# Fitting a helical minibinder to a TF-B3 domain

How can a small helical protein cover exposed aromatic and branched side chains while satisfying the charges and backbone groups among them? This is the problem posed by a site made of strands, loops and a stretch of helix on a TF-B3 domain-containing protein from Acereae.

Target sequence: MVPHFKISKFLTYSDITSKIALPIEIVEPMIPIMNGKNFVDLKVVDSRDQKWKLRYYTQPNGNQKVLVFTTGWLQFVRAKRLQVGDEFTFSGHQVRAVDGEWEMQYMIQVTRPGFVTFQGQPIIYLYVDYFLRD

Starting minibinder, 72 residues: GPEEIIEILEKLKELLKLNLSKEELENLRDVQDYYFKQNYDPKDSEEIKERKKLLHSVGIAAIDKRIKELSQ

This is the structural model for those sequences.
């Protein structure tokens, strides 16, 4: 099924040491999900079907809207050993729930450019989850 | 040159250490194609375009070789 929304960014030092600032494109899709609140707690699924709880937060009163994952984000960063320059993707997909109503399934994928490089140029890009297998 | 290709192939041995499944290798192949398309720049010199094509093709060849080994 085509995602209801999909946003991506390359992770910065600030993103992996504090809160991830999300691209502005996330604002419109999240308006109905927020339902007038300034935060929502999301269950997200990673590339290996593991579940994470992350808080999506927006600051309603500032000159600039802050769109962040806060609670749970640094645990995710540590568990996945994320690095500056990894590409983070956050998406939402509408799926049928058990009761037949539509619900949103949230997904996170992280890709590392340059798993294999030659003279500083990437040859292989890889999901970070593939690094973490034994 | 051929020495350059040999050097690239040695670096690609790091991929084999991951012991990825056939399905994971197929997904990985799609990721390489996605980034090759995203990184295409028509303003690049022909030398740079050729180098991007070479690195992509060698990476794909390494993935395809491993898929073939797992299929036999």
């Amino acid at each position: 099924m085509v995602p209801h929304f999909k946003i991506s960014k390359f992770l910065t030092y600030s993103d992996i040491t504090s809160k991830i600032a999300l691209p502005i494109e996330i604002v419109e899709p999240m308006i109905p999900i927020m339902n007038g609140k300034n935060f929502v707690d999301l269950k997200v699924v990673d590339s290996r079907d593991q579940k994470w709880k992350l808080r999506y937060y927006t600051q309603p009163n500032g000159n600039q809207k802050v769109l962040v994952f806060t609670t749970g984000w640094l645990q995710f960063v540590r568990a996945k050993r994320l690095q500056v320059g990894d590409e983070f993707t956050f998406s939402g997909h509408q799926v049928r729930a058990v009761d037949g109503e539509w619900e949103m399934q949230y997904m996170i994928q992280v890709t590392r450019p340059g798993f294999v490089t030659f003279q500083g140029q990437p040859i292989i890009y890889l999901y970070v989850d593939y690094f973490l297998r034994d | 040159g051929p020495e350059e290709i040999i050097e690239i192939l040695e670096k690609l041995k790091e991929l084999l250490k991951l012991n990825l499944s056939k399905e994971e290798l197929e997904n990985l192949r799609d990721v390489q194609d996605y980034y090759f398309k995203q990184n295409y720049d028509p303003k690049d010199s022909e030398e740079i375009k050729e180098r991007k094509k070479l690195l992509h093709s060698v990476g794909i060849a390494a993935i395809d070789k491993r898929i073939k080994e797992l299929s036999q």

Every structure and every verdict on binding here is computed, not measured.

At the start, binder helices 1 and 3 meet the loop carrying target Phe118, while helix 2 lies against the strand around target Tyr125. Each trial makes one or more swaps in the parent, the best binder so far.

## The target's strand at Tyr125 and Leu126

Does Q32Y weaken the interaction with the target? Yes, the predicted interaction is far weaker, and the parent stays. Binder Gln32, on helix 2, rests against target Ile124 and Tyr125 and hydrogen-bonds to the Tyr125 backbone. The tyrosine variant cannot be placed reliably, perhaps because a rigid ring cannot reach that backbone as the flexible amide does.

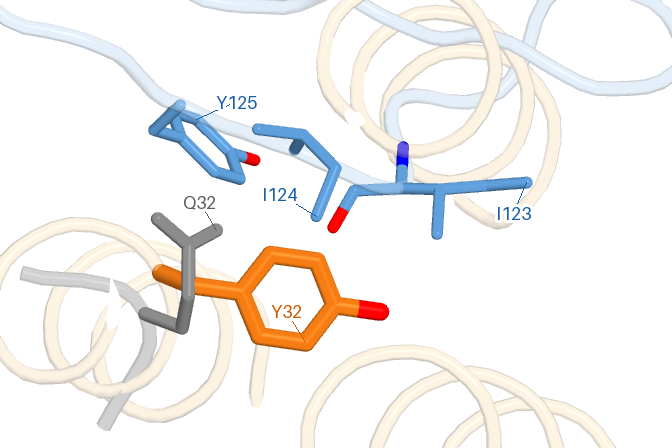
Q32Y laid onto the parent's pose, with the old side chain gray, the new one orange, and target Ile123, Ile124 and Tyr125 blue. Each close-up shows one of several predicted models, with close polar atoms joined by dashes; the discussion ignores those that don't recur across predictions.

Would dropping L28K mean missing a better binder? No, drop it; predicted binding declines sharply. Binder Leu28, on helix 2, makes a hydrophobic contact with target Leu126, and the lysine variant finds no convincing position. Burying a charge against a leucine is the likely cost.

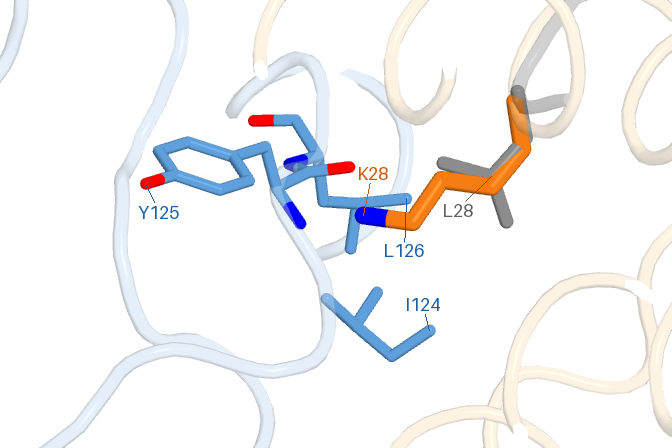
L28K laid onto the parent's pose beside target Ile124, Tyr125 and Leu126.

How does Q32F compare with the parent? It is predicted to underperform badly and is discarded. Phenylalanine has no polar group to replace the bond from binder Gln32 to the target's Tyr125 backbone, and the modelled complex becomes uncertain. A ring seems unsuitable here with or without a hydroxyl.

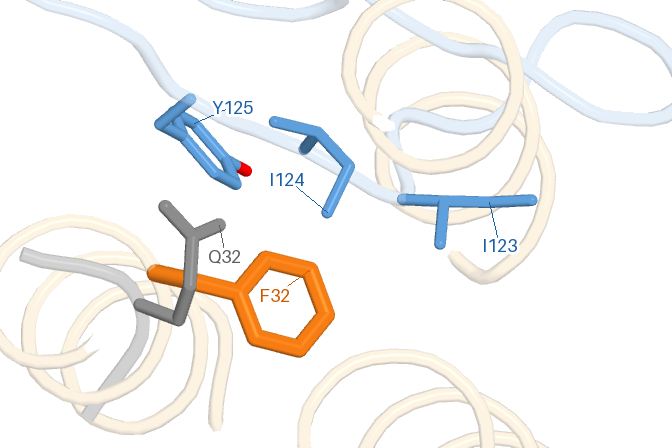
Q32F superimposed on the parent's pose, with target Ile123, Ile124 and Tyr125.

## The target's loop around Val116

With K11I/D44E, is binding tightened or loosened? Greatly loosened, by the look of the prediction, so neither swap is kept. Binder Lys11, on helix 1, only grazes target Val116 and Thr117, and Asp44, in a binder loop, has no lasting contact. The variant has no dependable pose, and this trial alone cannot divide the blame.

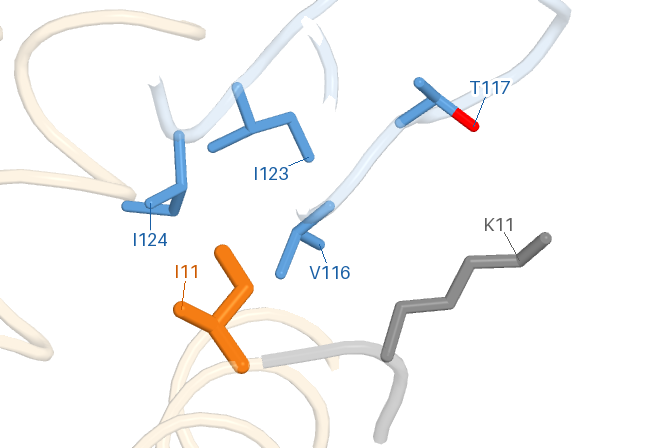
K11I from the double swap, laid onto the parent's pose near target Val116, Thr117, Ile123 and Ile124.

Does K11I alone weaken the interaction? Yes, the prediction is plainly weaker, though the fall is smaller than with D44E included, and the parent stays. Isoleucine might look a natural partner for target Val116, which the lysine merely brushes, yet the variant settles into no clear position. A short, branched hydrocarbon may be a poor match for the loop's polar backbone.

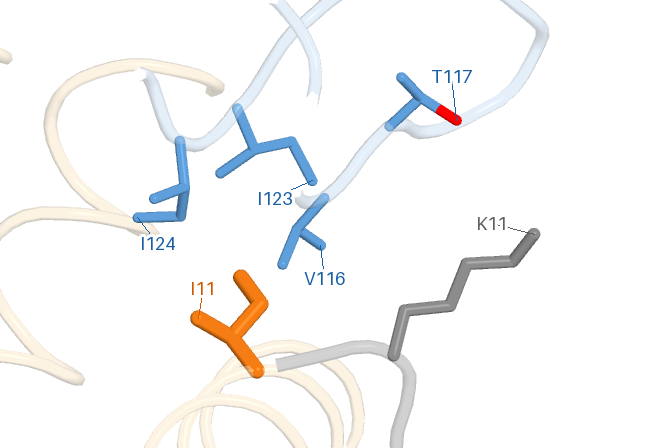
K11I alone, laid onto the parent's pose near target Val116, Thr117, Ile123 and Ile124.

Would passing over K11E mean missing a better binder? Yes, keep it; it is predicted to bind better and becomes the parent. Where lysine hardly met the loop, binder Glu11 lies against target Gly114 and Val116 and hydrogen-bonds to the Phe115 backbone. A carboxylate can accept a bond from a backbone NH, as neither lysine nor isoleucine can, which may explain the gain.

The pose also shifts. Binder Glu7 moves from target Phe118 to Val116, binder Asn39 gains target Gln121, and binder Ile48 reaches target Phe118. Binder Ile8 and Glu14 leave target Phe118 and Phe115, respectively.

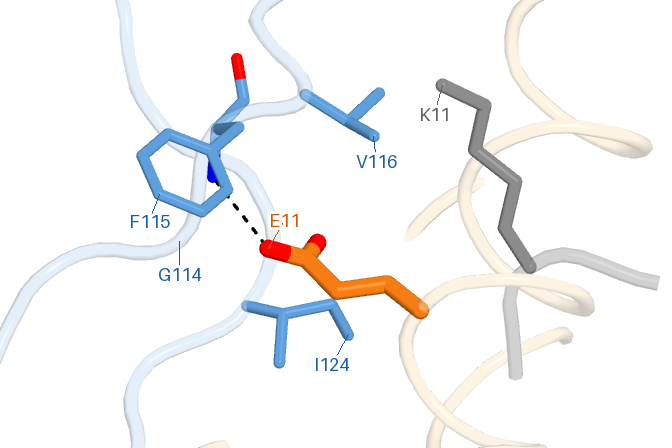
K11E with target Gly114, Phe115, Val116 and Ile124, the old binder laid onto the new pose.

## The faces of binder helices 2 and 3

How does K13I/Y35L fare against the parent? It is expected to fall far short and is set aside. Binder Lys13, on helix 1, makes no regular contact. Binder Tyr35, on helix 2, nestles against target Glu87, Thr111 and Tyr125 and hydrogen-bonds to the first two. The variant cannot be placed with confidence. Losing the ring and hydroxyl is the likelier cause, although neither swap is isolated.

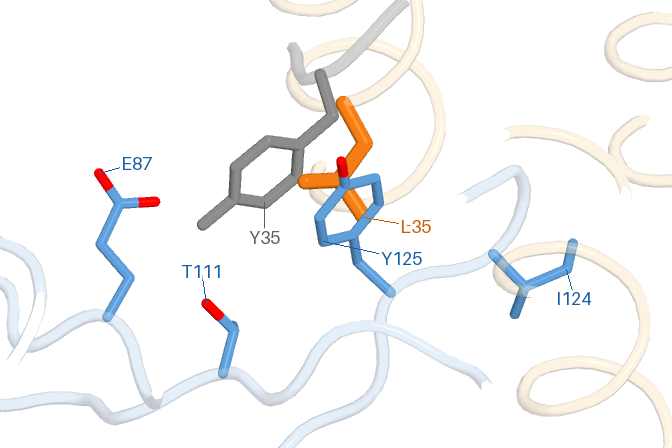
Y35L laid onto the parent's pose among target Glu87, Thr111, Ile124 and Tyr125.

Does L55V tighten or loosen binding? It loosens predicted binding considerably, so leucine stays. Binder Leu55, on helix 3, spans target Phe118 and Ile123. Valine keeps only Ile123, and binder Ile48 loses its hold on Phe118 too. Being a carbon shorter, valine probably leaves the target's ring poorly covered.

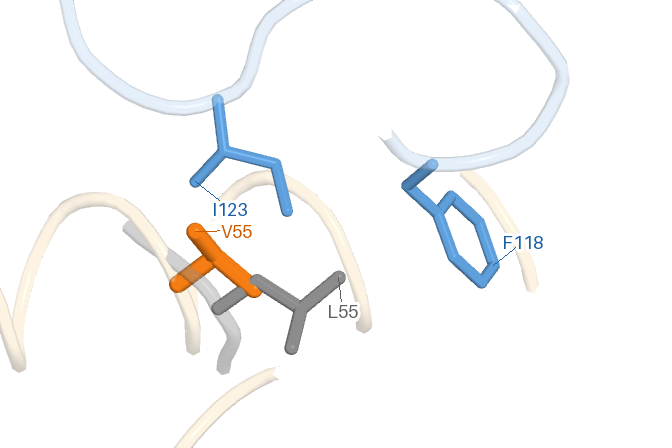
L55V beside target Phe118 and Ile123.

Does N19P/Q32F weaken the interaction? Yes, severely in the prediction, and the parent stands. Asn19, in a binder loop, just skims target Arg133, while binder Gln32 bonds to the target's Tyr125 backbone. No trustworthy pose emerges. Q32F was damaging alone and could account for this, leaving proline's effect unknown.

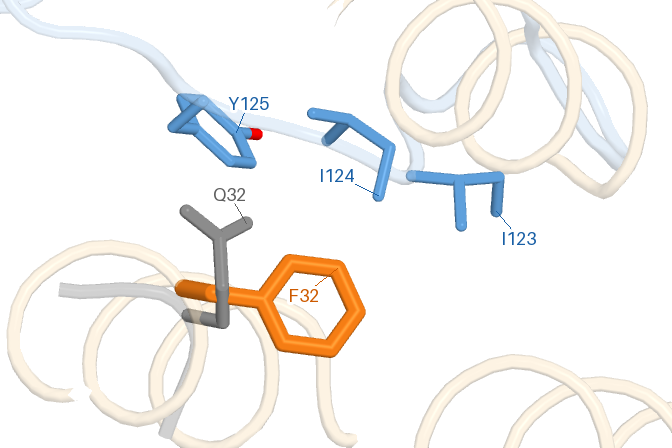
Q32F from the double swap, laid onto the parent's pose by target Ile123, Ile124 and Tyr125.

## The margins of the interface

Would leaving out L20Q/L54K mean missing a better binder? Yes, predicted binding is far better, and both swaps enter the parent. Leu20, in a binder loop, leans on target Tyr130, whereas Gln20 has no stable contact in this model. Binder position 54, on helix 3, has none before or after.

As the pose shifts, binder Ile5 and Ile8 gain target Phe118, and binder Leu12 replaces Glu7 against target Val116. Binder Glu11 loses target Gly114 and its bond to Phe115. Making peripheral leucines polar may favor a better seating, but neither swap can be credited separately.

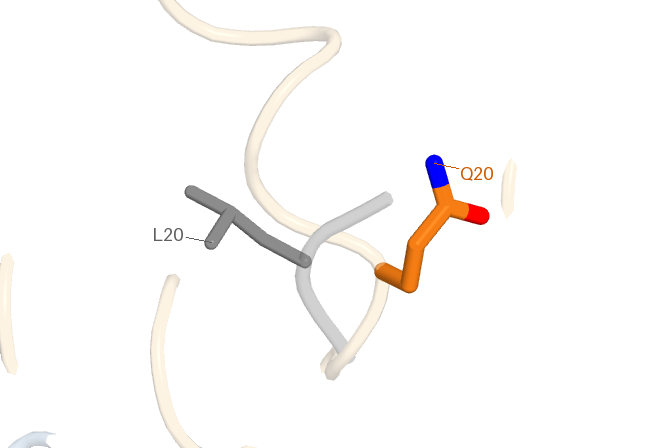
L20Q with the old binder laid onto the new pose and no target residue near enough to draw.

How does R66K measure up to the parent? It is predicted to outperform it and is carried forward. Neither arginine nor lysine holds a contact from this helix 3 position, so local contacts do not explain the gain. The pose moves again: binder Glu7, Ile8 and Glu11 pick up target Val116, Ile124 and Gly114, respectively. Binder Ile5 and Ile8 release target Phe118, and binder Leu12 releases target Val116.

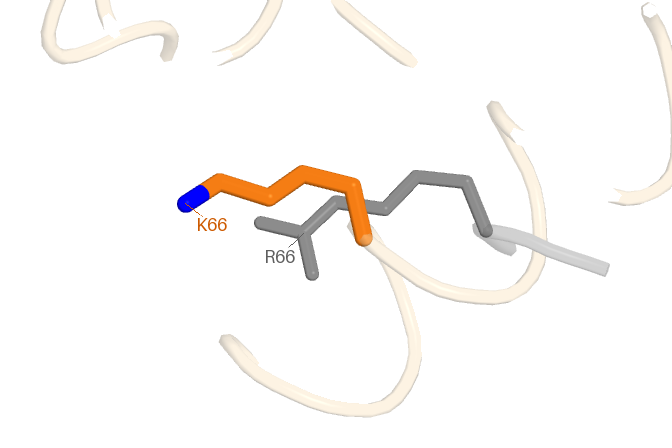
R66K, with no target residue close enough to show.

## The strands around target Thr111

With V31Y, is binding tightened or loosened? Much loosened, according to the prediction, so valine stays. Binder Val31, on helix 2, sits against target Tyr127. Tyrosine instead touches target Thr111 and hydrogen-bonds to Thr89. Binder Glu24 also gains a backbone hydrogen bond with target Tyr127, and binder Gln32 gains packing against target Tyr125. These additions do not explain the decline, though the larger ring may fit less comfortably.

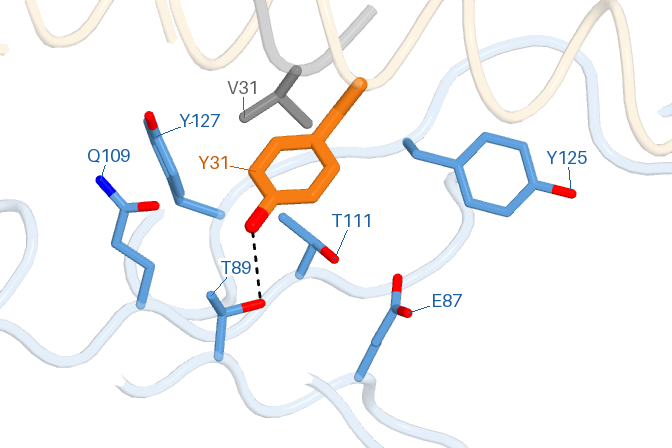
V31Y among target Glu87, Thr89, Gln109, Thr111, Tyr125 and Tyr127.

Does Q32F/Y35L weaken the interaction? Yes, the modelled interaction is far weaker, and the pair is discarded. These swaps strip helix 2 of the groups that bond to target Glu87, Thr111 and the Tyr125 backbone, and the binder's placement becomes uncertain. Hydrophobic surface alone seems a poor substitute for those bonds.

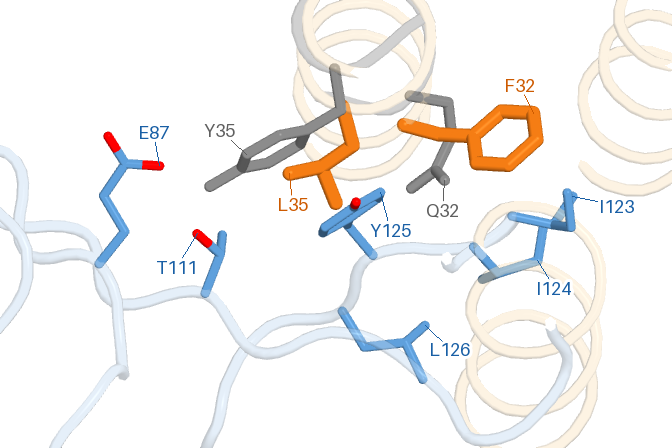
Q32F/Y35L laid onto the parent's pose with target Glu87, Thr111 and Ile123 through Leu126.

## The rim at target Arg133

Would dropping E14Y mean missing a better binder? No, it is predicted to bind about the same, and the parent stays. Binder Glu14, on helix 1, makes only glancing contact with target Arg133, as does tyrosine. The position is probably too peripheral for either the charge or the ring to matter much.

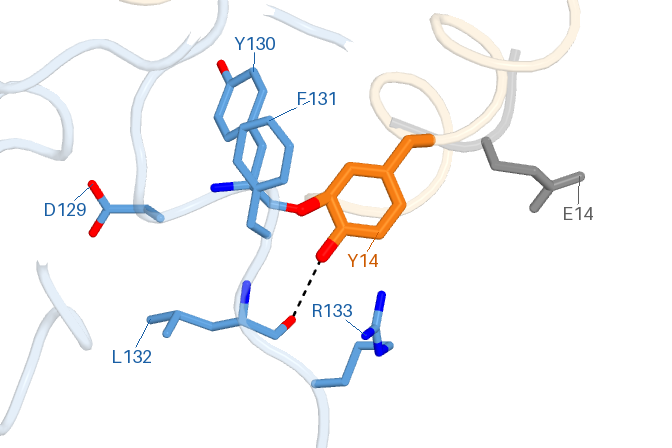
E14Y near target Asp129, Tyr130, Phe131, Leu132 and Arg133.

## The patch at target Phe118

How does L55W compare with the parent? It is predicted to do far worse and is not kept. Tryptophan touches target Phe118 and Ile123 just as leucine does, while target Ile124 trades binder Ile8 for Glu11. These contacts hardly explain so large a fall, though the bulky indole may disturb how the helices sit.

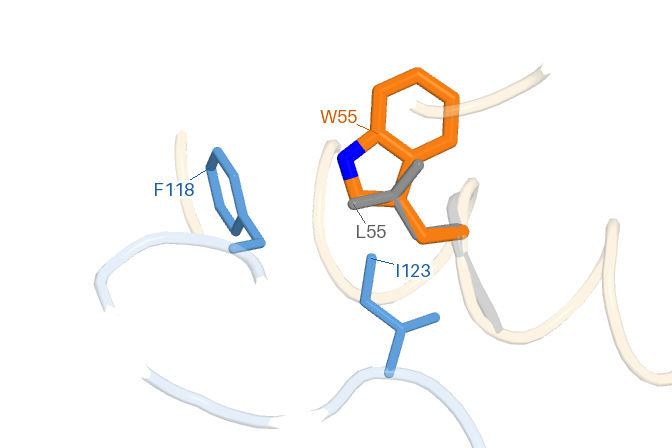
L55W against target Phe118 and Ile123.

Is binding tighter or looser with R51I? Far looser in the prediction, so arginine stays. Binder Arg51, on helix 3, lies against target Phe118, and the isoleucine variant has no well-defined pose. Arginine's reach and flat, cationic tip suit an aromatic ring, and isoleucine presumably cannot stand in for them.

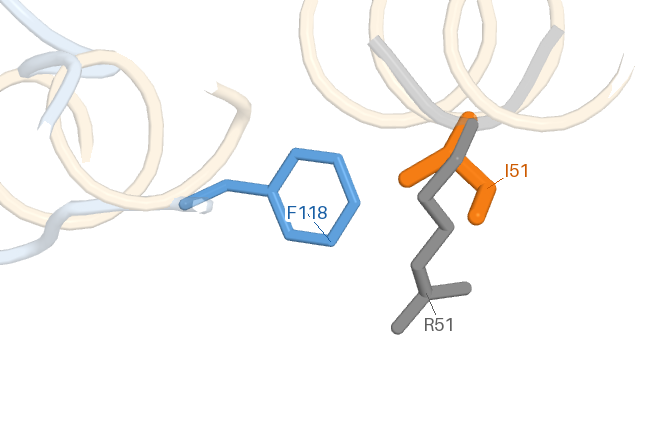
R51I laid onto the parent's pose next to target Phe118.

Does L55H weaken the interaction? No, the predicted interaction is essentially unaffected, and the parent keeps leucine. Histidine preserves the contacts with target Phe118 and Ile123, while binder Glu4 gains target Phe118 and binder Ile8 loses target Val116. Taken with valine and tryptophan, this suggests that size matters more here than strict hydrophobicity.

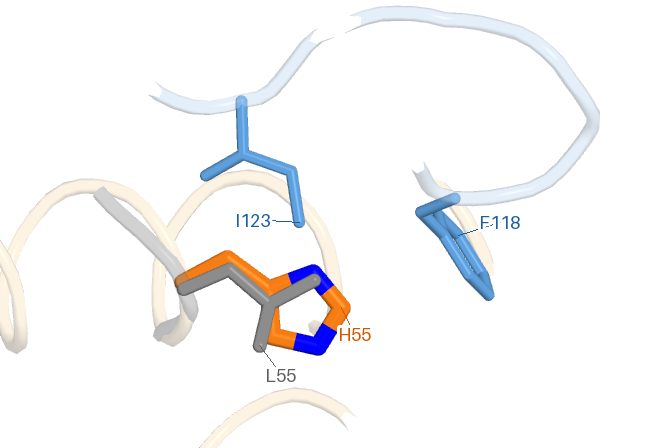
L55H alongside target Phe118 and Ile123.

## Target Tyr130 and the neighboring strand

Would skipping Q20L/Q32R mean missing a better binder? No, skip it; predicted binding falls steeply. In this parent, binder Gln20 rests on target Tyr130 and binder Gln32 bonds to the target's Tyr125 backbone. The variant has no credible pose. It undoes half of an earlier favorable pair and replaces a neutral amide with a longer, charged group, so either swap could be responsible.

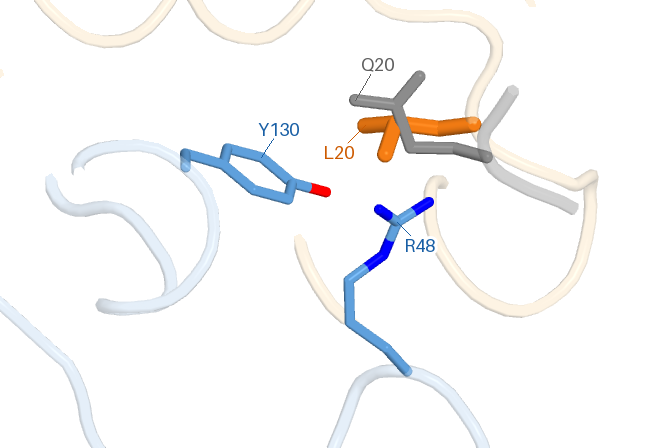
Q20L laid onto the parent's pose near target Arg48 and Tyr130.

## The whole interface

The best design carries K11E/L20Q/L54K/R66K. It is predicted to bind far better than the start, with a confidently modelled interface.

Final sequence: GPEEIIEILEELKELLKLNQSKEELENLRDVQDYYFKQNYDPKDSEEIKERKKKLHSVGIAAIDKKIKELSQ

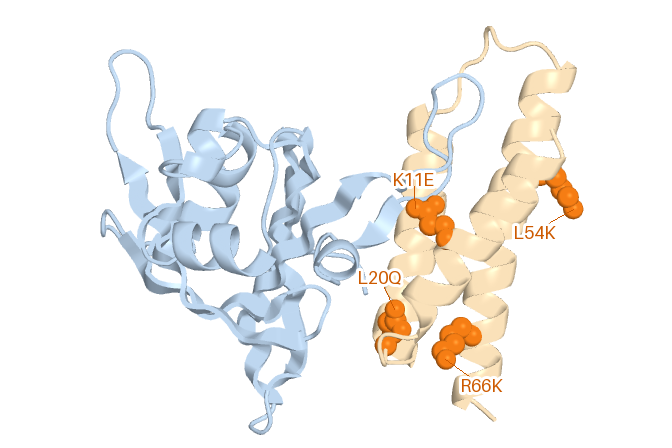
The final complex, with the target pale blue, the binder pale orange, and side chains changed from the start as orange spheres.

What does this target want from a binder? On helix 2, the predictions favor compact hydrophobic residues beside well-placed hydrogen bonds. Binder Leu28 and Val31 cover the patch at target Leu126 and Tyr127, binder Gln32 meets the target's Tyr125 backbone, and binder Tyr35 bonds to target Glu87 and Thr111.

At the target's loop, they favor binder Glu11 beside the Phe115 backbone, binder Arg51 against Phe118, and a medium-sized leucine or histidine at binder position 55 spanning Phe118 and Ile123. On the binder's margins, they favor Gln20 together with Lys54, plus Lys66, for reasons the contacts leave unclear.

The predictions argue against lysine at binder position 28, tyrosine at 31, aromatic rings at 32, isoleucine at 11 or 51, and valine or tryptophan at 55. Leucine at 35 also looks unfavorable, though it appears only alongside other swaps.